Side-chain swaps in an antibody Fv modelled against Acinetobacter chorismate mutase

A leucine flanked by glutamates, on the last helix of the target sequence, marked the site studied on chorismate mutase from Acinetobacter. A series of antibody Fv mutants was ranked against this site, each compared with the running best. All structures and binding outcomes described here came from computation, and none was measured experimentally.

Target sequence: MTHQKCNSLAEVRQQIDQIDRALIELVAARQAYVDQAVAFKSSRAEAPAPQRVEQVIAQVRQHAEAFSADADLVEKLYRQMIQHFIERELEHLPD

Starting Fv: VH: QVQLVQSGAEVKKPGASVKVSCKAFGYTFNIPVIHWVRQAPGQGLEWVGWIQIDKGKTNYAQKFQGRVTMTRDTSISTAYMELSRLRSDDTAVYYCARLELTELTFDIWGQGTMVTVSS VL: DIQMTQSPSSVSASVGDRVTIACRASESVESKLNWYQQRPGKAPQLLIYALNFLHSGVPSRFSGSGSGTDFTLTINSLQPEDFATYYCQQLNLRSSTFGGGTKLEIK

HC and LC denote the antibody's heavy and light chains, and residues are numbered sequentially along each chain. In the starting model, CDR-H2 faced target Glu87, Leu90, Glu91 and the tail beyond them, while CDR-H3 lay against target Ile82 to Glu87 and reached Pro50. CDR-L1 and CDR-L2 faced the target stretch from Glu46 to Glu54, and CDR-L3 spanned both regions.

The first mutant carried HC Gln52→Tyr in CDR-H2, where the glutamine had hydrogen-bonded to target Glu87 and Glu91 and rested against Leu90 and Glu91. It ranked far worse than the start. No reliable bound arrangement emerged. An amide can donate hydrogen bonds to neighbouring carboxylates from a small space, which a bulky phenol probably could not reproduce.

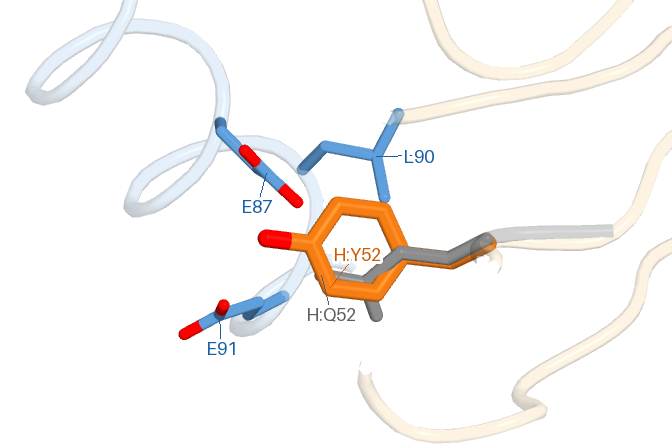
HC Gln52→Tyr laid onto the earlier design's pose, with the old side chain in gray, the new one in orange and target Glu87, Leu90 and Glu91 in blue. Each close-up shows one of several predicted models, with close polar atoms joined by dashes; the text follows the consensus of the predictions, so the two can differ.

LC Ser31→Asp replaced a CDR-L1 serine that only grazed target Gln51. Predicted binding was stronger, and this mutant became the running best. The aspartate lay against target Ala49, Pro50 and Gln51 and hydrogen-bonded to the Gln51 backbone, while LC Asn52 gained a hydrogen bond to the same residue. A carboxylate plausibly suited this spot because backbone amides are exposed at the start of a helix.

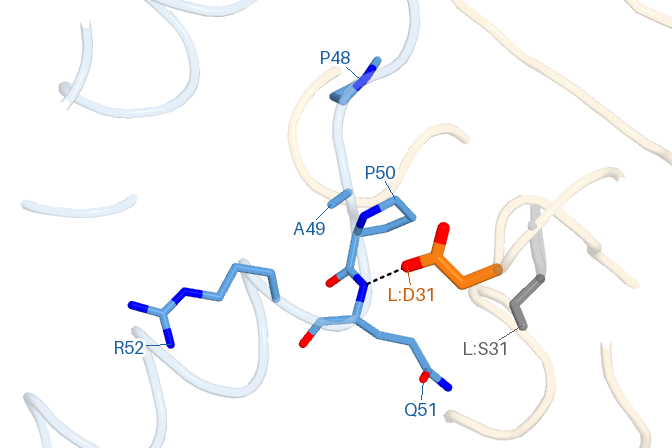
LC Ser31→Asp beside target Pro48 to Arg52.

Next door, LC Lys32→Tyr changed a residue that touched target Ala47 and Pro50. Computed binding went down, so the lysine stayed. The tyrosine kept those contacts, added target Glu46 and hydrogen-bonded to the Ala47 backbone. Other contacts shifted in both chains, with LC Asn92 reaching target Ala45 and LC Asp31 leaving target Pro50. Losing a positive charge near target Glu46 may have outweighed the gains.

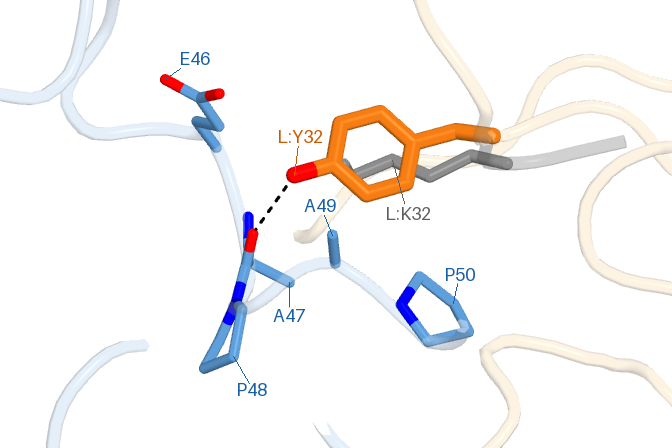
LC Lys32→Tyr beside target Glu46 to Pro50.

In CDR-H3, HC Leu101→Ser shortened a side chain seated against target Gln83, Ile86 and Glu87. By the model, the mutant was far less likely to bind. The serine merely brushed the target, HC Gln52 lost its hydrogen bonds to target Glu87 and Glu91, and HC Lys55 lost its salt bridge to Glu91. The leucine's nonpolar bulk probably both covered the helix and held CDR-H2 in register.

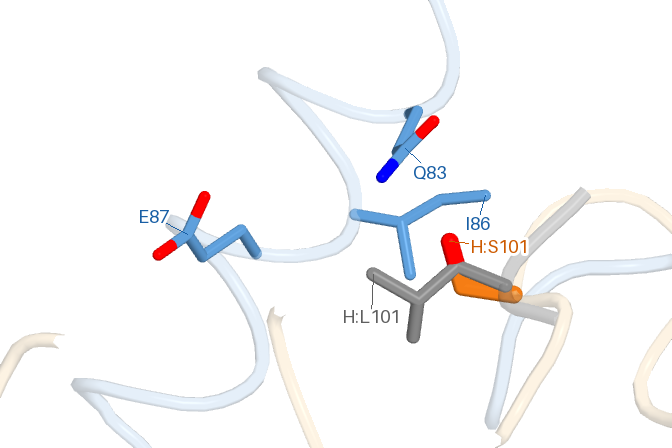
HC Leu101→Ser with target Gln83, Ile86 and Glu87.

LC Asp31→Gln exchanged the aspartate that lay along target Ala49 to Gln51 and bonded to the Gln51 backbone. This mutant ranked worse, and the aspartate was retained. The glutamine touched and hydrogen-bonded to target Gln51, but the backbone bond and the contacts with Ala49 and Pro50 were gone. The helix start apparently suited a short carboxylate better than either a longer amide or the original hydroxyl.

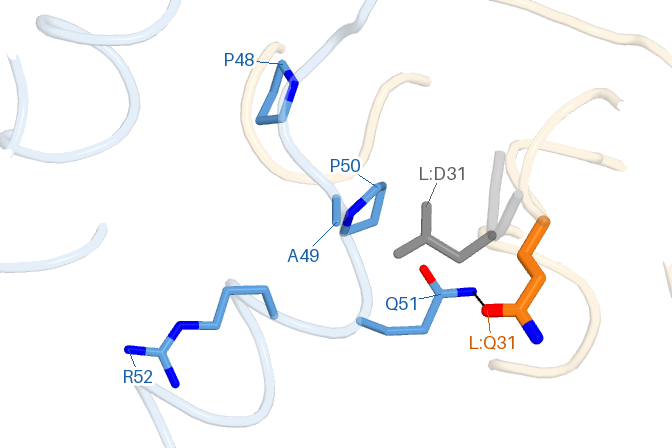
LC Asp31→Gln beside target Pro48 to Arg52.

HC Lys57→Trp altered a CDR-H2 lysine that ran along target Leu90, Glu91 and Leu93, hydrogen-bonded to the Leu93 backbone and formed a salt bridge with Asp95. Predicted binding was far weaker. The Fv could no longer be placed with confidence. Lysine offered a flexible hydrocarbon stem and a charged tip, a combination that a rigid, neutral indole was unlikely to replace.

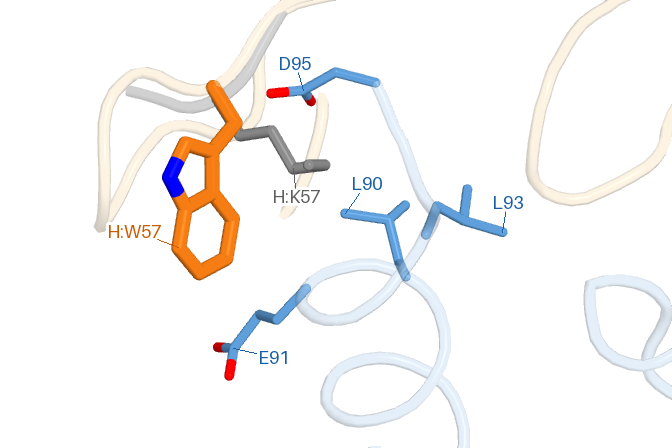
HC Lys57→Trp laid onto the earlier design's pose, with target Leu90, Glu91, Leu93 and Asp95.

HC Leu101→His returned to the leucine that covered target Gln83, Ile86 and Glu87. Computed binding went down sharply. With no dependable complex, new contacts could not be assigned. Taken with the serine mutant, the result suggested that size alone was insufficient and that the position needed leucine's nonpolar character or shape.

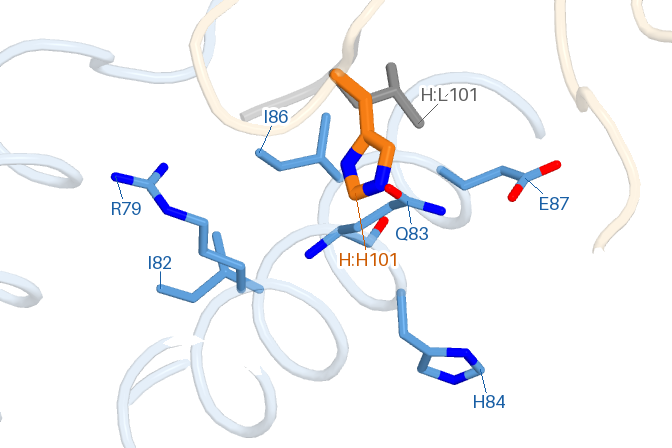
HC Leu101→His laid onto the earlier design's pose, with target residues including Gln83, Ile86 and Glu87.

The swap HC Trp50→Met replaced the CDR-H2 ring that rested on target Leu90. The mutant ranked far worse, and its position on the target was uncertain. A thin, flexible methionine presumably could not supply the broad surface that the indole offered this leucine, although the tryptophan may also have supported the surrounding antibody loops.

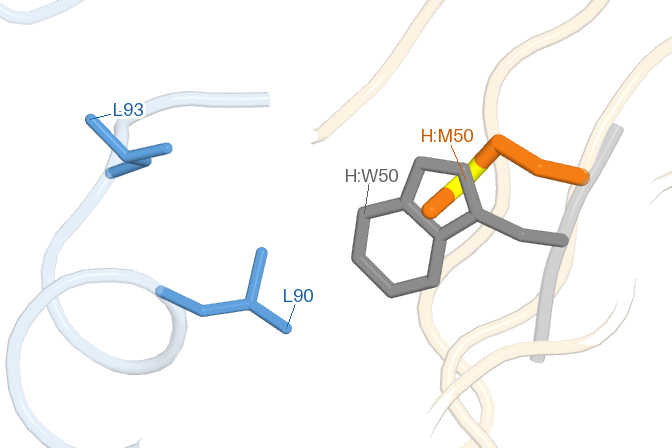
HC Trp50→Met with target Leu90 and Leu93.

In CDR-L3, LC Leu93→Met changed a residue that touched target Glu46, Ile86, Glu89 and Leu90. The model made this mutant less likely to bind. Methionine kept target Ile86 and Leu90 and reached Ala47, Pro48 and the target's own Leu93, but HC Gln52 lost its hydrogen bonds to target Glu87 and Glu91. The longer side chain may have nudged the helix out of alignment with CDR-H2.

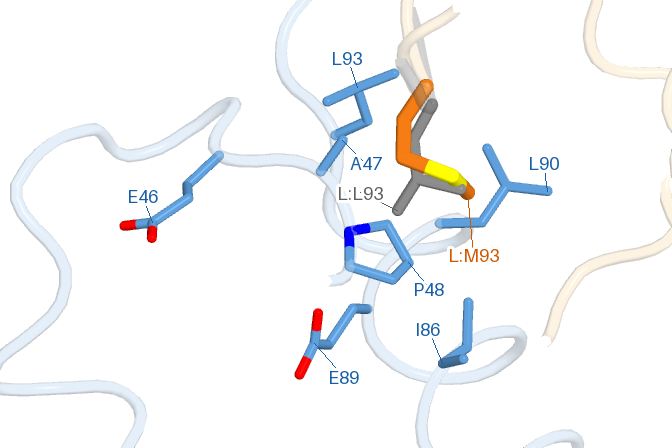
LC Leu93→Met with target Glu46 to Pro48, Ile86, Glu89, Leu90 and Leu93.

HC Asp54→Lys reversed the charge of a CDR-H2 residue that sat near the likewise negative target Glu91. Computed binding went up, and the swap joined LC Asp31 in the running best. The lysine formed a salt bridge with target Glu91. Replacing repulsion with attraction beside this acidic patch was the likely benefit.

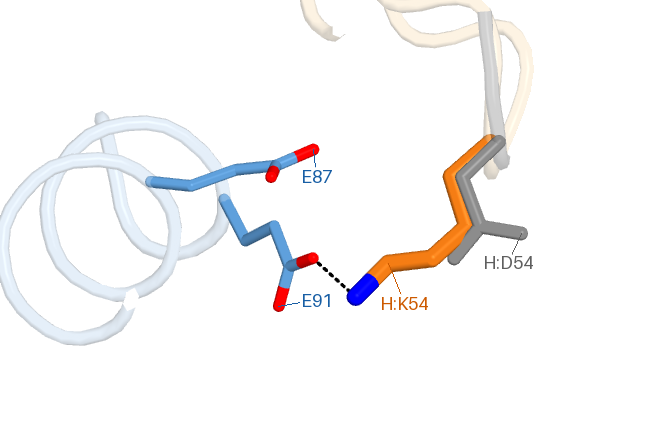
HC Asp54→Lys with target Glu87 and Glu91.

HC Glu103→Arg changed a CDR-H3 glutamate whose negative charge lay close to target Glu54. The mutant ranked better and became the running best. The arginine formed a salt bridge with target Glu75 and lay against Arg79, despite their shared positive charge. The new ion pair and the relief of repulsion at target Glu54 probably more than offset that cost.

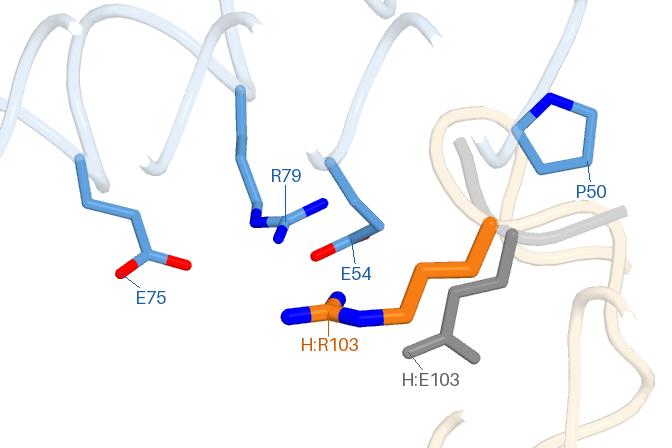
HC Glu103→Arg with target Pro50, Glu54, Glu75 and Arg79.

In CDR-L2, LC Phe53→Tyr added a hydroxyl to a ring that leaned on target Glu54. Predicted binding was essentially unchanged, and the phenylalanine stayed. The tyrosine touched target Gln51 as well as Glu54, suggesting that the shared ring supplied whatever this position contributed.

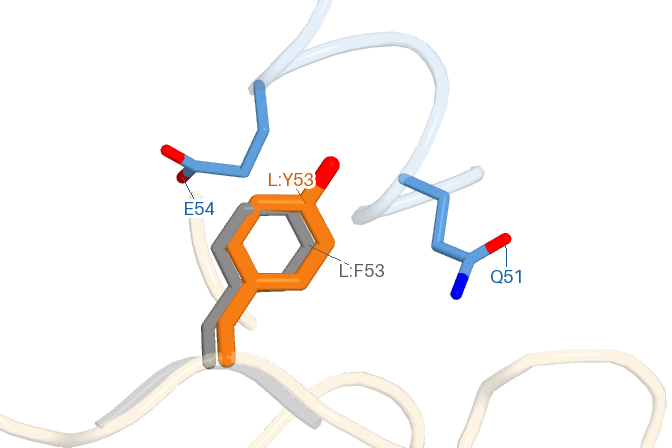
LC Phe53→Tyr with target Gln51 and Glu54.

HC Leu104→Met exchanged a CDR-H3 leucine in contact with target Pro48 and Pro50. It ranked about level with the running best and was not carried forward. Methionine retained only the Pro48 contact, so this position seemed to tolerate some variation in nonpolar shape.

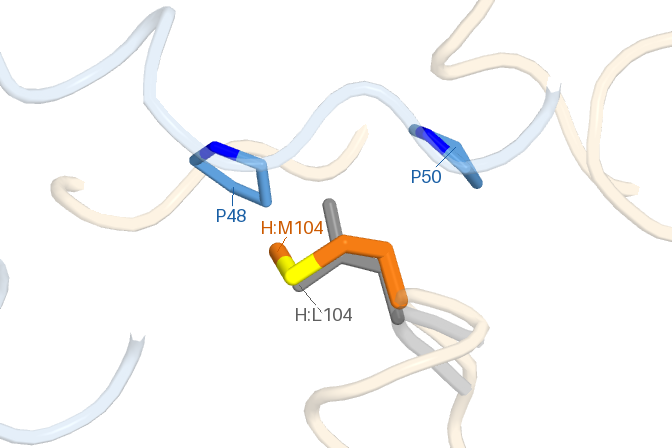
HC Leu104→Met with target Pro48 and Pro50.

HC Arg103→His replaced the arginine that paired with target Glu75 and lay along Arg79. Much weaker predicted binding followed, and the arginine was kept. The histidine instead touched and hydrogen-bonded to target Glu54, while HC Thr102 lost its hydrogen bond to target Arg79 and its packing against Arg79 and Ile82. Like the original glutamate, histidine lacked a long, reliably positive side chain, which was probably needed to engage target Glu75.

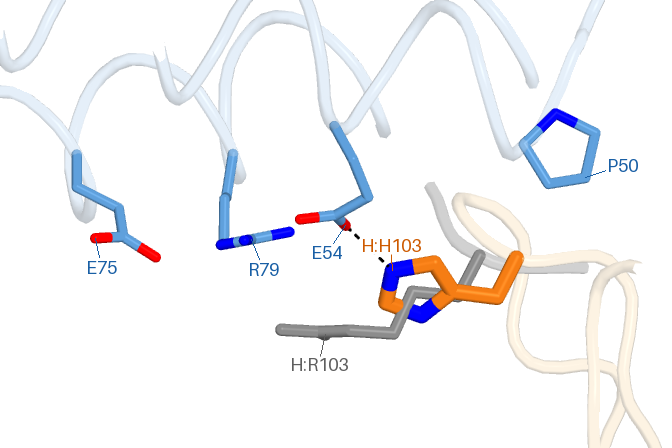
HC Arg103→His with target Pro50, Glu54, Glu75 and Arg79.

In CDR-H1, HC Asn30→His changed a residue in only glancing contact with target Gln83. Computed binding held about steady, leaving the running best as it was. The histidine skimmed target Gln83 and Glu87, and both side chains were probably too peripheral to matter much.

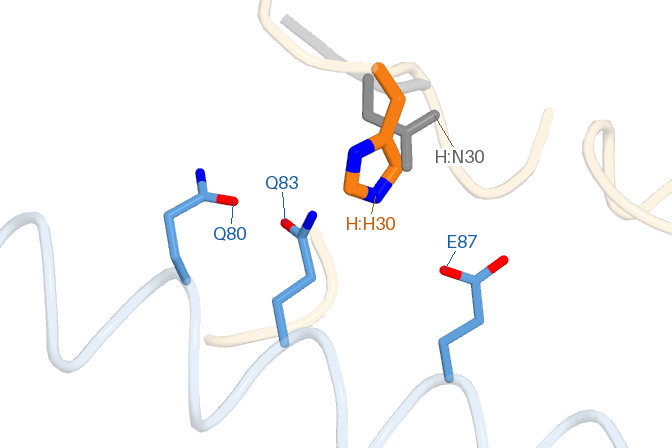
HC Asn30→His with target Gln80, Gln83 and Glu87.

LC Lys32→Trp replaced a lysine that, in the running best, hydrogen-bonded to the backbone of target Glu46 and Pro48 and touched Glu46 and Pro50. The mutant was less likely to bind, by the model. Tryptophan kept the Pro48 bond and lay against target Ala47 and Pro50, but no longer engaged Glu46. As with tyrosine, an aromatic ring appeared a poor substitute for a flexible cation beside this loop's carbonyls.

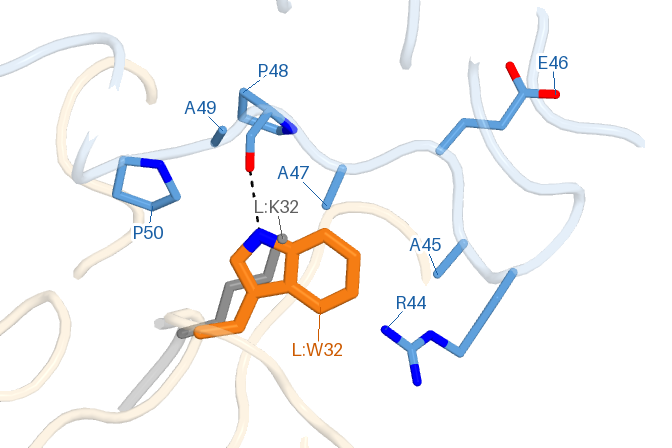
LC Lys32→Trp beside target Arg44 to Pro50.

LC Leu93→Lys changed the leucine that now sat among target Ala47, Pro48, Ile86, Glu89 and Leu90. This mutant ranked worse. The lysine touched only target Ala45, and HC Gln52 again lost its hydrogen bonds to target Glu87 and Glu91. A charged tip was probably unwelcome in this largely nonpolar cleft, and neither lysine nor methionine reproduced leucine's compact, branched shape.

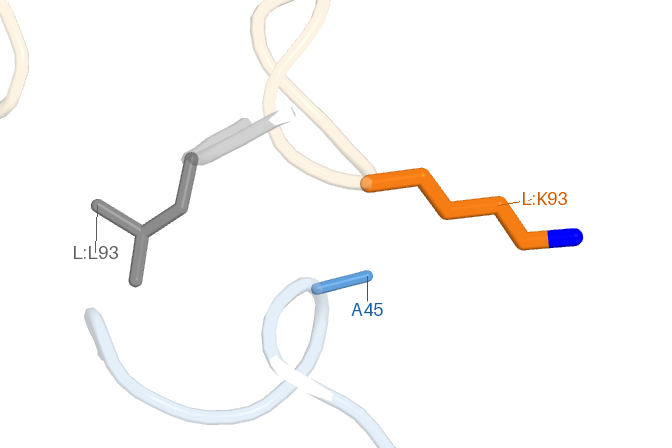
LC Leu93→Lys with target Ala45, the old binder being laid onto the new pose.

The best design overall combined LC Ser31→Asp, HC Asp54→Lys and HC Glu103→Arg. It ranked far better than the start, and its interface was predicted with confidence.

Final Fv: VH: QVQLVQSGAEVKKPGASVKVSCKAFGYTFNIPVIHWVRQAPGQGLEWVGWIQIKKGKTNYAQKFQGRVTMTRDTSISTAYMELSRLRSDDTAVYYCARLELTRLTFDIWGQGTMVTVSS VL: DIQMTQSPSSVSASVGDRVTIACRASESVEDKLNWYQQRPGKAPQLLIYALNFLHSGVPSRFSGSGSGTDFTLTINSLQPEDFATYYCQQLNLRSSTFGGGTKLEIK

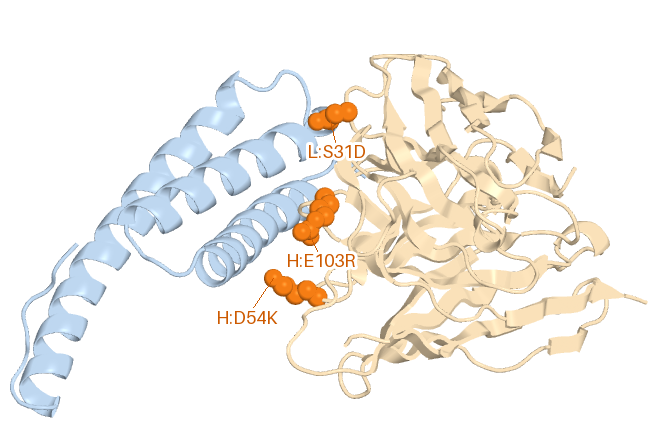
The whole final complex, with the target in pale blue, the Fv in pale orange and the side chains that differ from the start as orange spheres.

Taken together, the predictions favored a closely fitted nonpolar core over target Ile86 and Leu90, made of a broad aromatic ring at HC Trp50 and branched aliphatic side chains at HC Leu101 and LC Leu93. Around it, target Glu87, Glu91 and Asp95 were best met by hydrogen-bond donors and positive charges, supplied by HC Gln52, Lys55 and Lys57. Lysine was also preferred to aspartate at HC position 54, although its salt bridge was absent from the final model, so removing the acid may have mattered most. Elsewhere, the models favored a long cation at HC Arg103 for target Glu75, a flexible cation at LC Lys32 for the backbone of target Glu46 and Pro48, and a short carboxylate at LC Asp31 for the backbone of target Gln51.

The swaps tried at HC Asn30, HC Leu104 and LC Phe53 made little difference. The predictions argued against acids at HC positions 54 and 103, polar or unbranched replacements in the nonpolar core, and aromatic rings in place of the glutamine, lysines and arginine that made specific polar bonds to the target.